# Design review: a minibinder against a Patescibacteria Nudix hydrolase domain

The surface this binder covers on its target, a Nudix hydrolase domain-containing protein from the Patescibacteria group, is mostly loops. It includes an acidic patch, formed by a helix and a neighbouring loop, and an exposed lysine-arginine pair. Every structure and outcome here is computed, so a prediction rather than an assay decides how each change fares.

Target sequence: MLTCLFEDGDKGFLRHCTVGSILVNQTKDSILLVRRAKRLSEGGKLAFPGGYMDRNETLVQTALREAREETGYNVEIHNLFRINDNPNRPREDRQNVDFIFIGQAREKIAEPDDETSELLWCKLSDLPKREEVAFDHFESIELYISYIQKPFSLPLITGGSSS

Starting binder, 93 residues: SSLTPVTVRVILFVVDKETGEESTIEFEITMTYKSLKSFILSSNPLEYLIEFVKERGGTLDVLDGLRVDRIDLIYEDQDGNEVEVILDLTPLN

In silico complex, binder last:
């Protein structure tokens, strides 16, 4: 849990809003994943692109910015897919609330930033091993696969995520 | 833009593990404001810094035999203000 010190000396415990995006290709058979730089939490593992919501951003603005920065792709953000407010997310060192969108990666227009060590297009029919995927992102990808097979109401809220 | 580069002056406050002698090690790095935010927010800033330097072909092997108790970061923010961030590592040591 991250702590802070207010100017009056009071301590606070911070929870953050994070935004992630499950980005499909045009044929919708693959998703775009990033390999996290080693210096990051869960470094070396694969994740869908995402990050912290900045001051003066909306959730959709964060999703667009993070996806472009980490992948270099021009992207469309479509739907809010899941709100993951699980206080005990695996291998996370703080209690973030994660807002997960679905969308599409169009064309690559730039190089990814230095927090991405590798870009991979992964077929939904041939996912990386669960242990190769950061945090609980694999669960969200599995839920997405279930959604495209048999659509359900969006967004999912933590009750769909705890198995 | 969060991908704008920024030069960060890094000051490591170190203690020789054998002698107890205190000293500082000072250098500059260039990183994006995005990476700088990640660095400041890291739960393990020393490991973040070590890996950041390795990714760019450098090393912090000068730290062998030293304990790092504090990292100071001095940089110019995007409004042009000089900022000093103090990362106290003693709770982690």
């Amino acid at each position: 849990m991250l702590t802070c010190l207010f100017e009056d000396g009071d301590k606070g415990f911070l929870r953050h809003c994070t935004v992630g995006s499950i980005l499909v290709n045009q044929t919708k058979d693959s998703i775009l994943l990033v390999r996290r730089a080693k210096r990051l939490s869960e470094g070396g593992k694969l994740a869908f692109p995402g990050g912290y919501m900045d001051r003066n951003e909306t959730l959709v603005q964060t999703a667009l910015r993070e996806a472009r920065e980490e992948t270099g792709y021009n992207v469309e953000i479509h739907n809010l897919f899941r709100i993951n407010d699980n206080p005990n997310r695996p291998r996370e060192d703080r209690q973030n609330v994660d807002f997960i969108f679905i969308g599409q990666a169009r064309e690559k227009i730039a190089e990814p930033d230095d927090e991405t060590s590798e870009l991979l297009w992964c077929k939904l029919s041939d996912l990386p091993k669960r242990e190769e995927v950061a945090f609980d992102h694999f669960e969200s990808i599995e839920l997405y696969i279930s959604y495209i097979q048999k659509p359900f109401s969006l967004p999912l809220i933590t009750g769909g995520s705890s198995s | 833009s969060s991908l704008t580069p920024v030069t960060v002056r890094v000051i490591l406050f170190v203690v020789d593990k054998e002698t107890g002698e205190e000293s500082t090690i000072e250098f500059e790095i260039t990183m994006t404001y995005k990476s700088l935010k990640s660095f400041i927010l890291s739960s393990n800033p020393l490991e973040y810094l070590i890996e950041f330097v390795k990714e760019r072909g450098g090393t912090l092997d000068v730290l062998d035999g030293l304990r790092v108790d504090r990292i100071d970061l001095i940089y110019e923010d995007q409004d042009g203000n000089e900022v000093e961030v103090i990362l106290d590592l003693t709770p982690l040591n």

The binder's first helix, including K34 and S35, faces the acidic patch of target E66, E69, E70 and D113 to E115. Its second helix sets Y48, E51, F52 and E55 around target R39. Each candidate modifies the best design so far, called the parent sequence.

## Y48D and E51G

In summary, Y48D with E51G sends predicted binding sharply downward. In the parent's second helix, Y48 hydrogen-bonds to and rests on target R39, while E51 lies against target K38 and R39. The candidate has no reliable pose. Lost packing and a helix loosened by glycine are plausible causes.

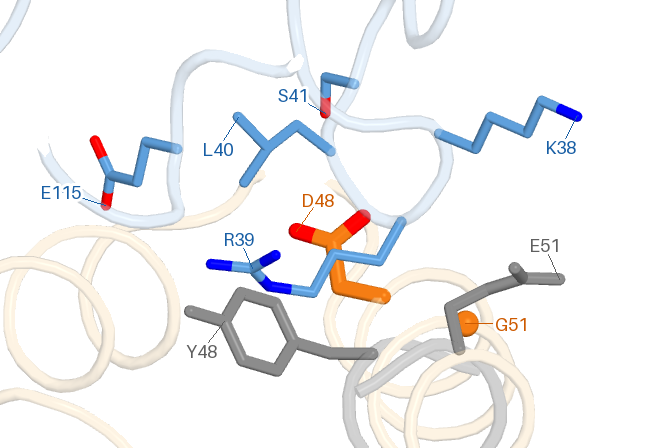
Y48D and E51G near target K38, R39 and L40, with old side chains in gray, new ones in orange and target residues in blue. The close-ups each come from a single predicted structure, whose polar contacts are dashed; some don't hold up in repeat predictions, and the text doesn't count them.

## L3N and E51D

Given L3N and E51D, this candidate is expected to bind more weakly than the parent sequence. Binder L3, in the N-terminal loop, packs against target E69 and D113. Asparagine is more polar, and aspartate at 51 has less reach toward target K38 and R39. Either could matter, but the model cannot place this candidate with confidence.

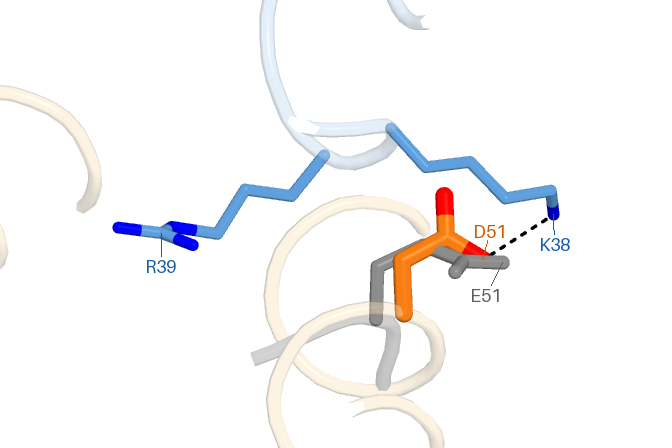
E51D beside target K38 and R39.

## S43D and E47F

Put simply, S43D with E47F is predicted to make the binder hold more tightly. In the loop between the binder's helices, position 43 trades a hydrogen bond to target D93 for a like-charge approach, which hardly explains a gain. In the second helix, E47 has no steady contact, whereas F47 packs against target R39. An aromatic ring suits arginine's flat, charged end and is the likelier contributor, though it is not tested alone. Both changes enter the parent sequence.

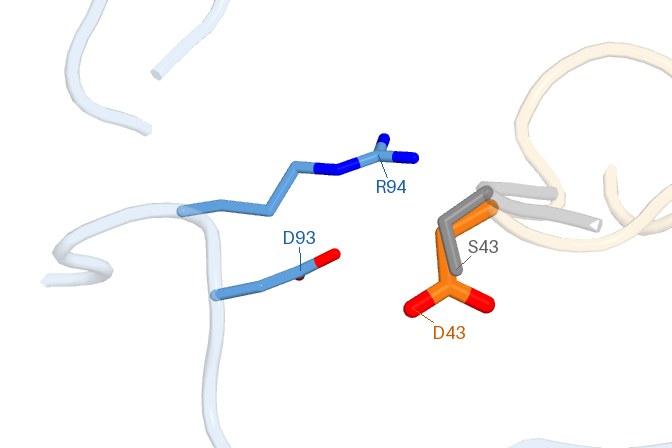
S43D near target D93 and R94.

## T24E

In terms of predicted binding, T24E leaves the binder on par with the parent sequence. Neither side chain on this second-strand position steadily touches the target, and T24 stays.

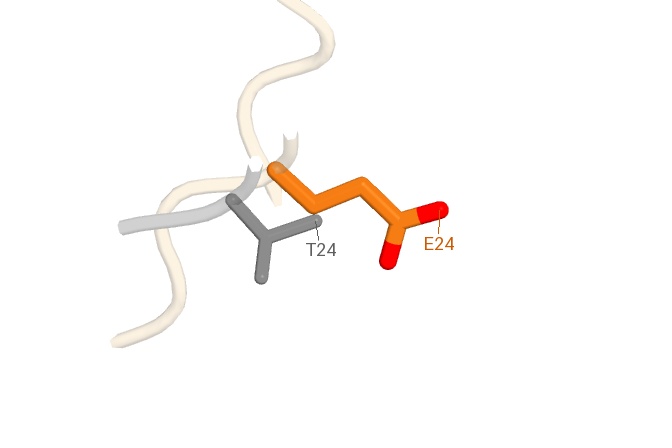
T24E, with no target residue close enough to draw.

## K37Y and Y48H

The summary for K37Y with Y48H is a steep fall in computed binding. Binder K37, in the first helix, gives up its salt bridge to target D54, and tyrosine finds no lasting partner. H48 still lies on target R39 and hydrogen-bonds to its backbone, but no longer reaches target L40. Binder F47 also leaves R39, and new packing of binder L41 on target Y52 apparently cannot compensate.

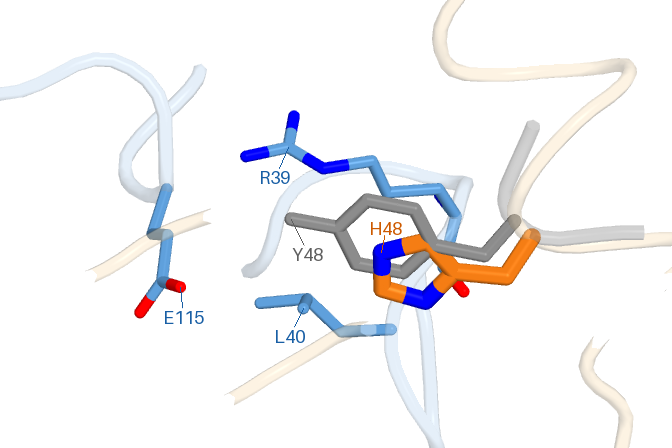
Y48H beside target R39, L40 and E115.

## S42D and Y48F

With S42D and Y48F, expected binding falls short of the parent's. Binder loop residue S42 only grazes target R94, whereas D42 hydrogen-bonds to target S41 and, through backbone, to R94. F48 keeps its packing on target R39 and L40 but lacks the hydroxyl that bonded to R39. Binder S35 also loses its bond to target D114. These losses may outweigh the gains, which include binder L41 meeting target Y52 and binder D43 bonding to target S41.

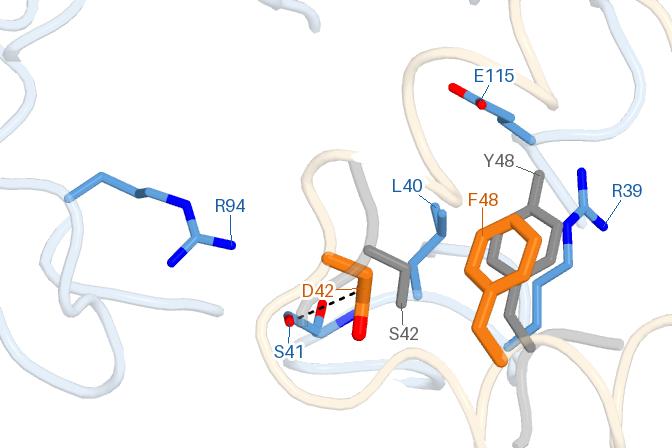
Y48F and S42D among target R39, L40, S41, R94 and E115.

## L41E and F52A

Put simply, L41E with F52A makes the modelled binder stick far less tightly. In the parent, first-helix L41 forms a backbone hydrogen bond with target R94, and second-helix F52 lies on target R39. No dependable pose remains. Removing two large hydrophobic side chains could disturb the interface or the binder's own fold.

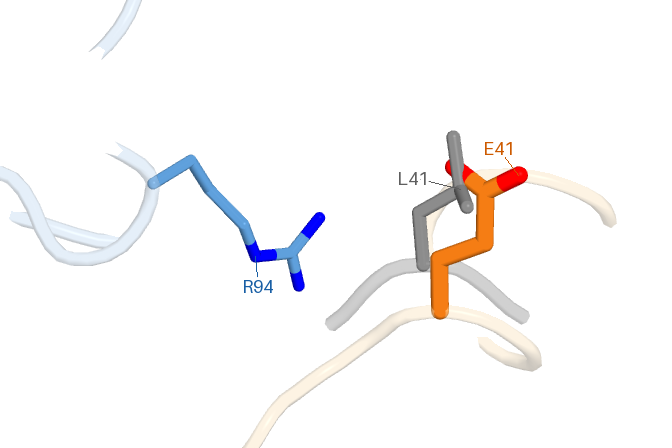
L41E next to target R94.

## E51Y and F52Y

For binding, E51Y with F52Y is predicted to be inferior to the parent sequence. Binder Y51 still packs on target K38 and R39, and binder Y52 on R39, so the contacts do not explain the decline. Losing a negative charge beside these basic residues is one possibility.

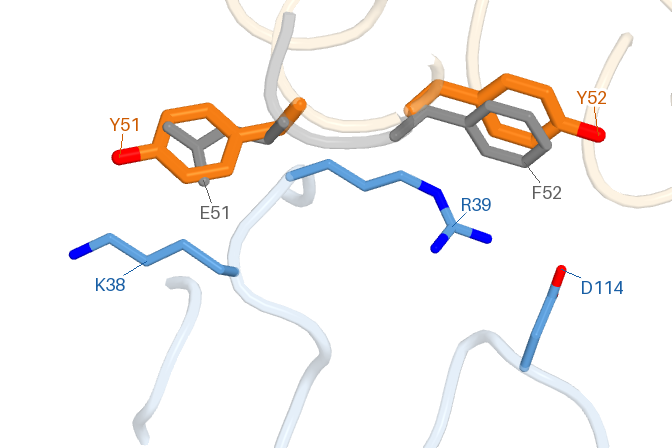
E51Y and F52Y near target K38, R39 and D114.

## K37Y

In summary, K37Y alone moves predicted binding downward. The salt bridge to target D54 again disappears without replacement, and binder F47 again leaves target R39. Lysine's charge and reach appear useful here. The decline is smaller than with Y48H included, suggesting that histidine carries its own cost.

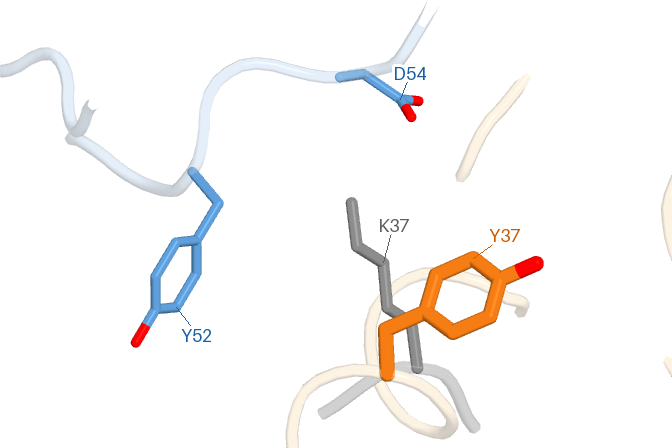
K37Y near target Y52 and D54.

## F47L and E55Q

Given F47L and E55Q, the candidate is expected to bind far more weakly than its parent. Both second-helix changes affect target R39: L47 loses the ring's packing, and Q55 offers a neutral hydrogen bond in place of a salt bridge. Binder L41 gains target Y52 and binder D43 gains target S41, but the weaker hold on R39 probably dominates. The two changes cannot be separated.

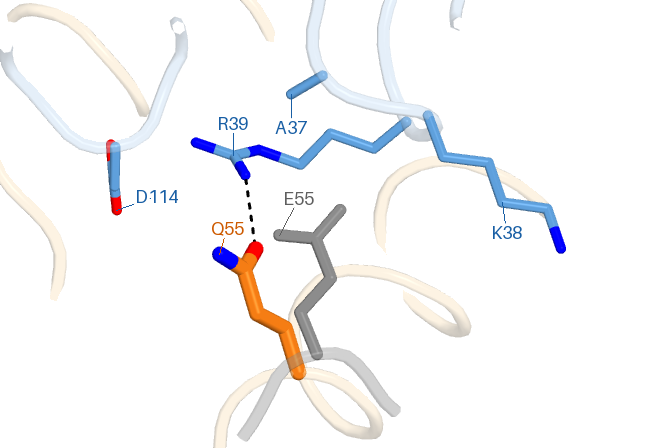
E55Q near target K38, R39 and D114.

## E51I

Simply put, E51I loosens the predicted grip. Isoleucine still packs on target K38 and R39, and binder L41 and S42 gain contacts with target Y52 and R94, respectively. The likely costs are the lost charge and a β-branched residue in a helix. Glutamate's combination of charge, length and helix preference would also fit the paired results with glycine, aspartate and tyrosine.

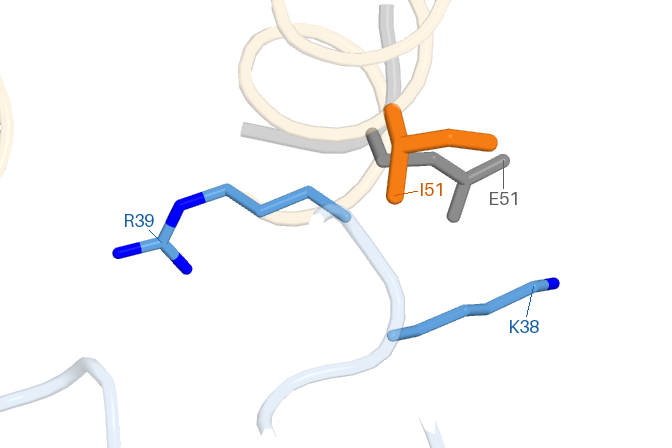
E51I against target K38 and R39.

## S35N

In terms of computed binding, S35N makes the binder superior to the parent sequence. In the first helix, serine hydrogen-bonds to target R39 and D114, while asparagine keeps only D114. The gains lie elsewhere: binder K37 and L41 pack on target Y52, and binder Y48 bonds to target E115. The larger amide may seat the helices slightly differently. N35 is carried forward.

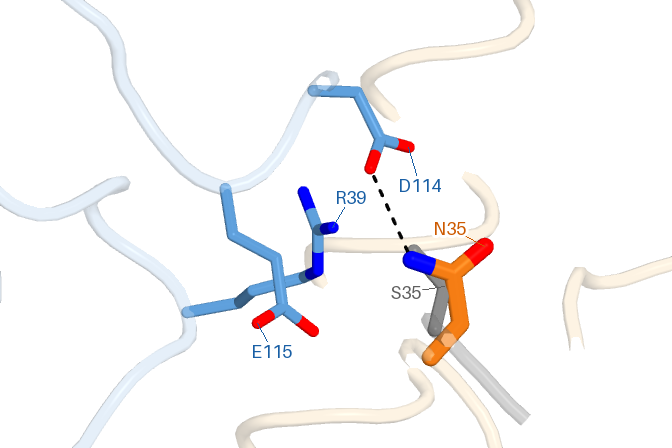
S35N among target R39, D114 and E115.

## S38M and E55R

The summary for S38M with E55R is a drop in predicted binding. In the binder's first helix, M38 replaces a hydrogen bond to target E115 with packing on L40 and E115. Binder R55 puts a positive charge beside target R39, where glutamate formed a salt bridge. Either could be costly, despite new links from binder N35 to target E115 and binder K37 to target E66.

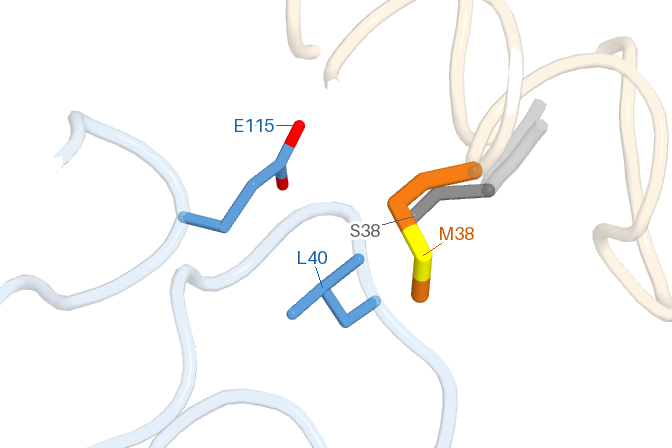
S38M beside target L40 and E115.

## S42N

Given S42N, the candidate is expected to roughly equal the parent sequence in binding. This loop position exchanges a backbone hydrogen bond with target R94 for a bond to the backbone of target R39, while binder N35 gains target E115. The trade seems even, and S42 stays.

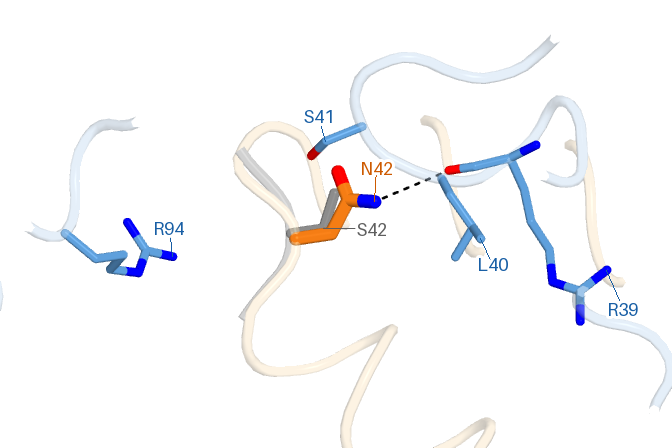
S42N near target R39, S41 and R94.

## K34E

Put simply, K34E makes the predicted hold much weaker. Binder K34 extends from the first helix to form salt bridges with target E66, E69, E70 and D113, and packs on D113 and E115. Glutamate would bring negative charge into this acidic cluster, and repulsion probably explains why the candidate has no credible pose.

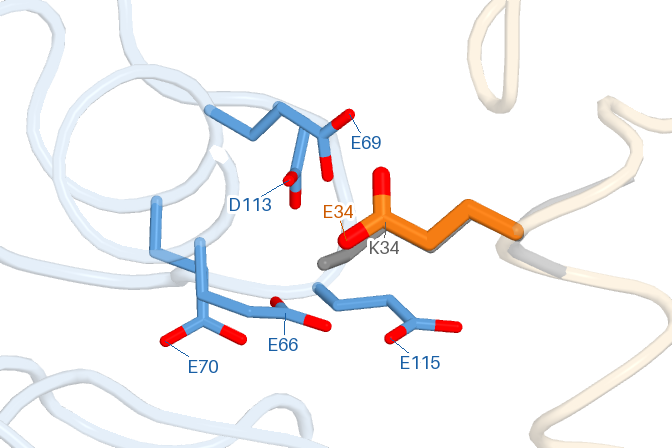
K34E laid onto the parent's pose, among target E66, E69, E70, D113 and E115.

## D16N

For predicted binding, D16N is on par with the parent sequence. This first-strand position makes no sustained target contact with or without its charge, and D16 stays.

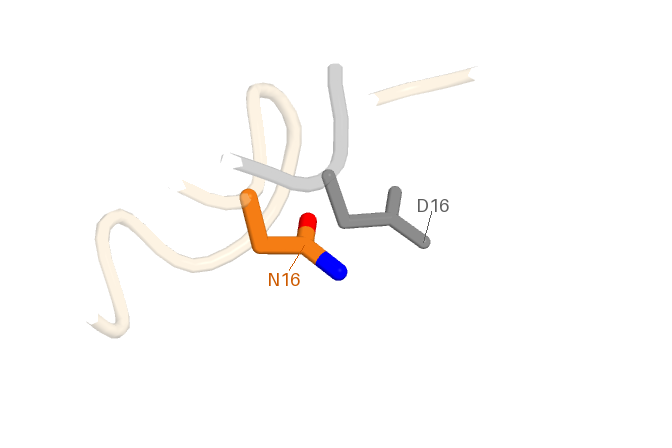
D16N, with no target residue near enough to show.

## S38N and Y48L

In summary, S38N with Y48L shifts computed binding downward. Binder N38 preserves the hydrogen bond to target E115 and adds packing there. L48 still touches target R39 but loses tyrosine's hydrogen bonds to R39 and E115 and its packing on target L40. That makes Y48L the likelier cause, though neither change is isolated.

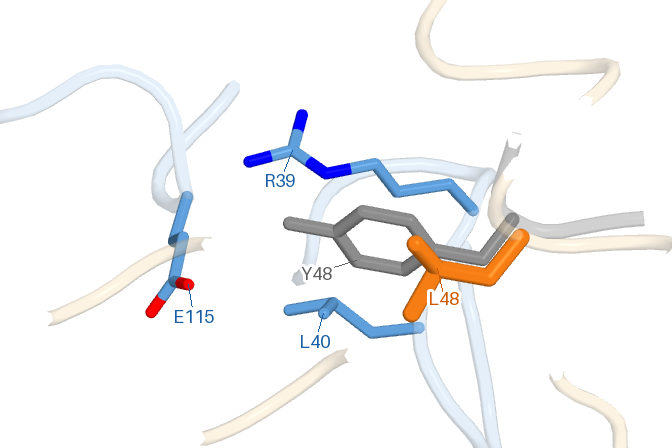
Y48L beside target R39, L40 and E115.

## D43R

Given D43R, expected binding about matches the parent's. The binder's loop gives up a hydrogen bond to target S41 and gains a salt bridge to target D93. Charge here seems to matter little, which supports F47 as the source of the earlier paired gain. D43 stays.

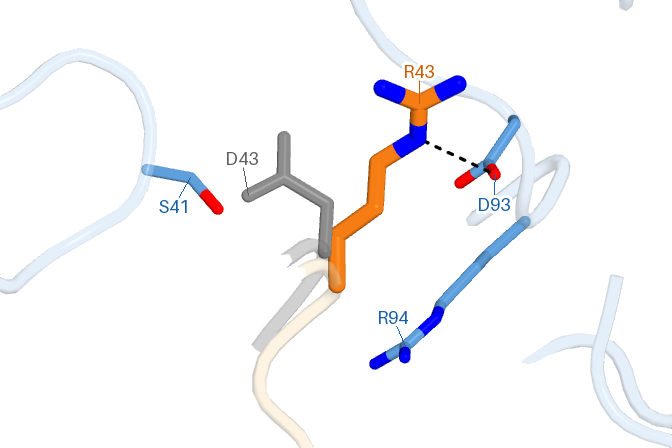
D43R near target S41, D93 and R94.

## The resulting design

The best design carries S35N, S43D and E47F. It has a confidently modelled interface and is predicted to bind far better than the starting binder.

Final sequence: SSLTPVTVRVILFVVDKETGEESTIEFEITMTYKNLKSFILSDNPLFYLIEFVKERGGTLDVLDGLRVDRIDLIYEDQDGNEVEVILDLTPLN

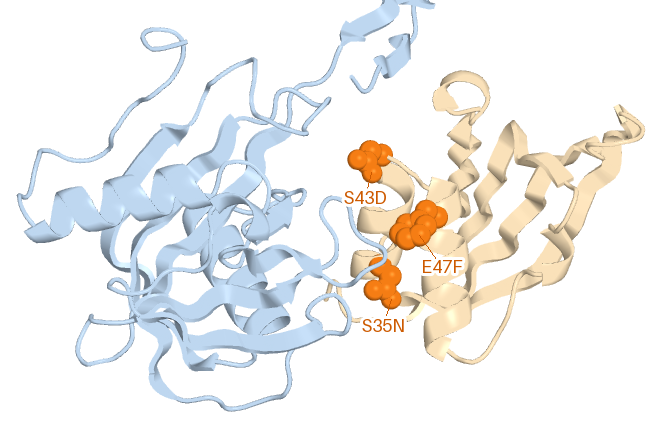
The whole final complex, with the target in pale blue, the binder in pale orange and side chains that differ from the start as orange spheres.

## What this target wants

At the acidic patch, the predictions favor a long, positive side chain at binder position 34, where charge reversal is very costly. They also favor lysine at 37, reaching target D54, and asparagine over serine at 35, facing target D114.

Around target K38 and R39, they favor aromatic rings flanked by acids: binder F47, Y48 and F52 with E51 and E55. Y48 supplies both packing and a hydrogen-bonding hydroxyl, and E51 forms a salt bridge with target K38 in the final model. Of these positions, only 51 is tested alone. Binder L3, S38 and L41 also seem worth keeping, on evidence from paired changes.

The predictions argue against smaller side chains in the aromatic group and against removing the acids at 51 and 55. Binder positions 16, 24, 42 and 43 tolerate the single changes tried, and an added contact does not by itself mean better predicted binding.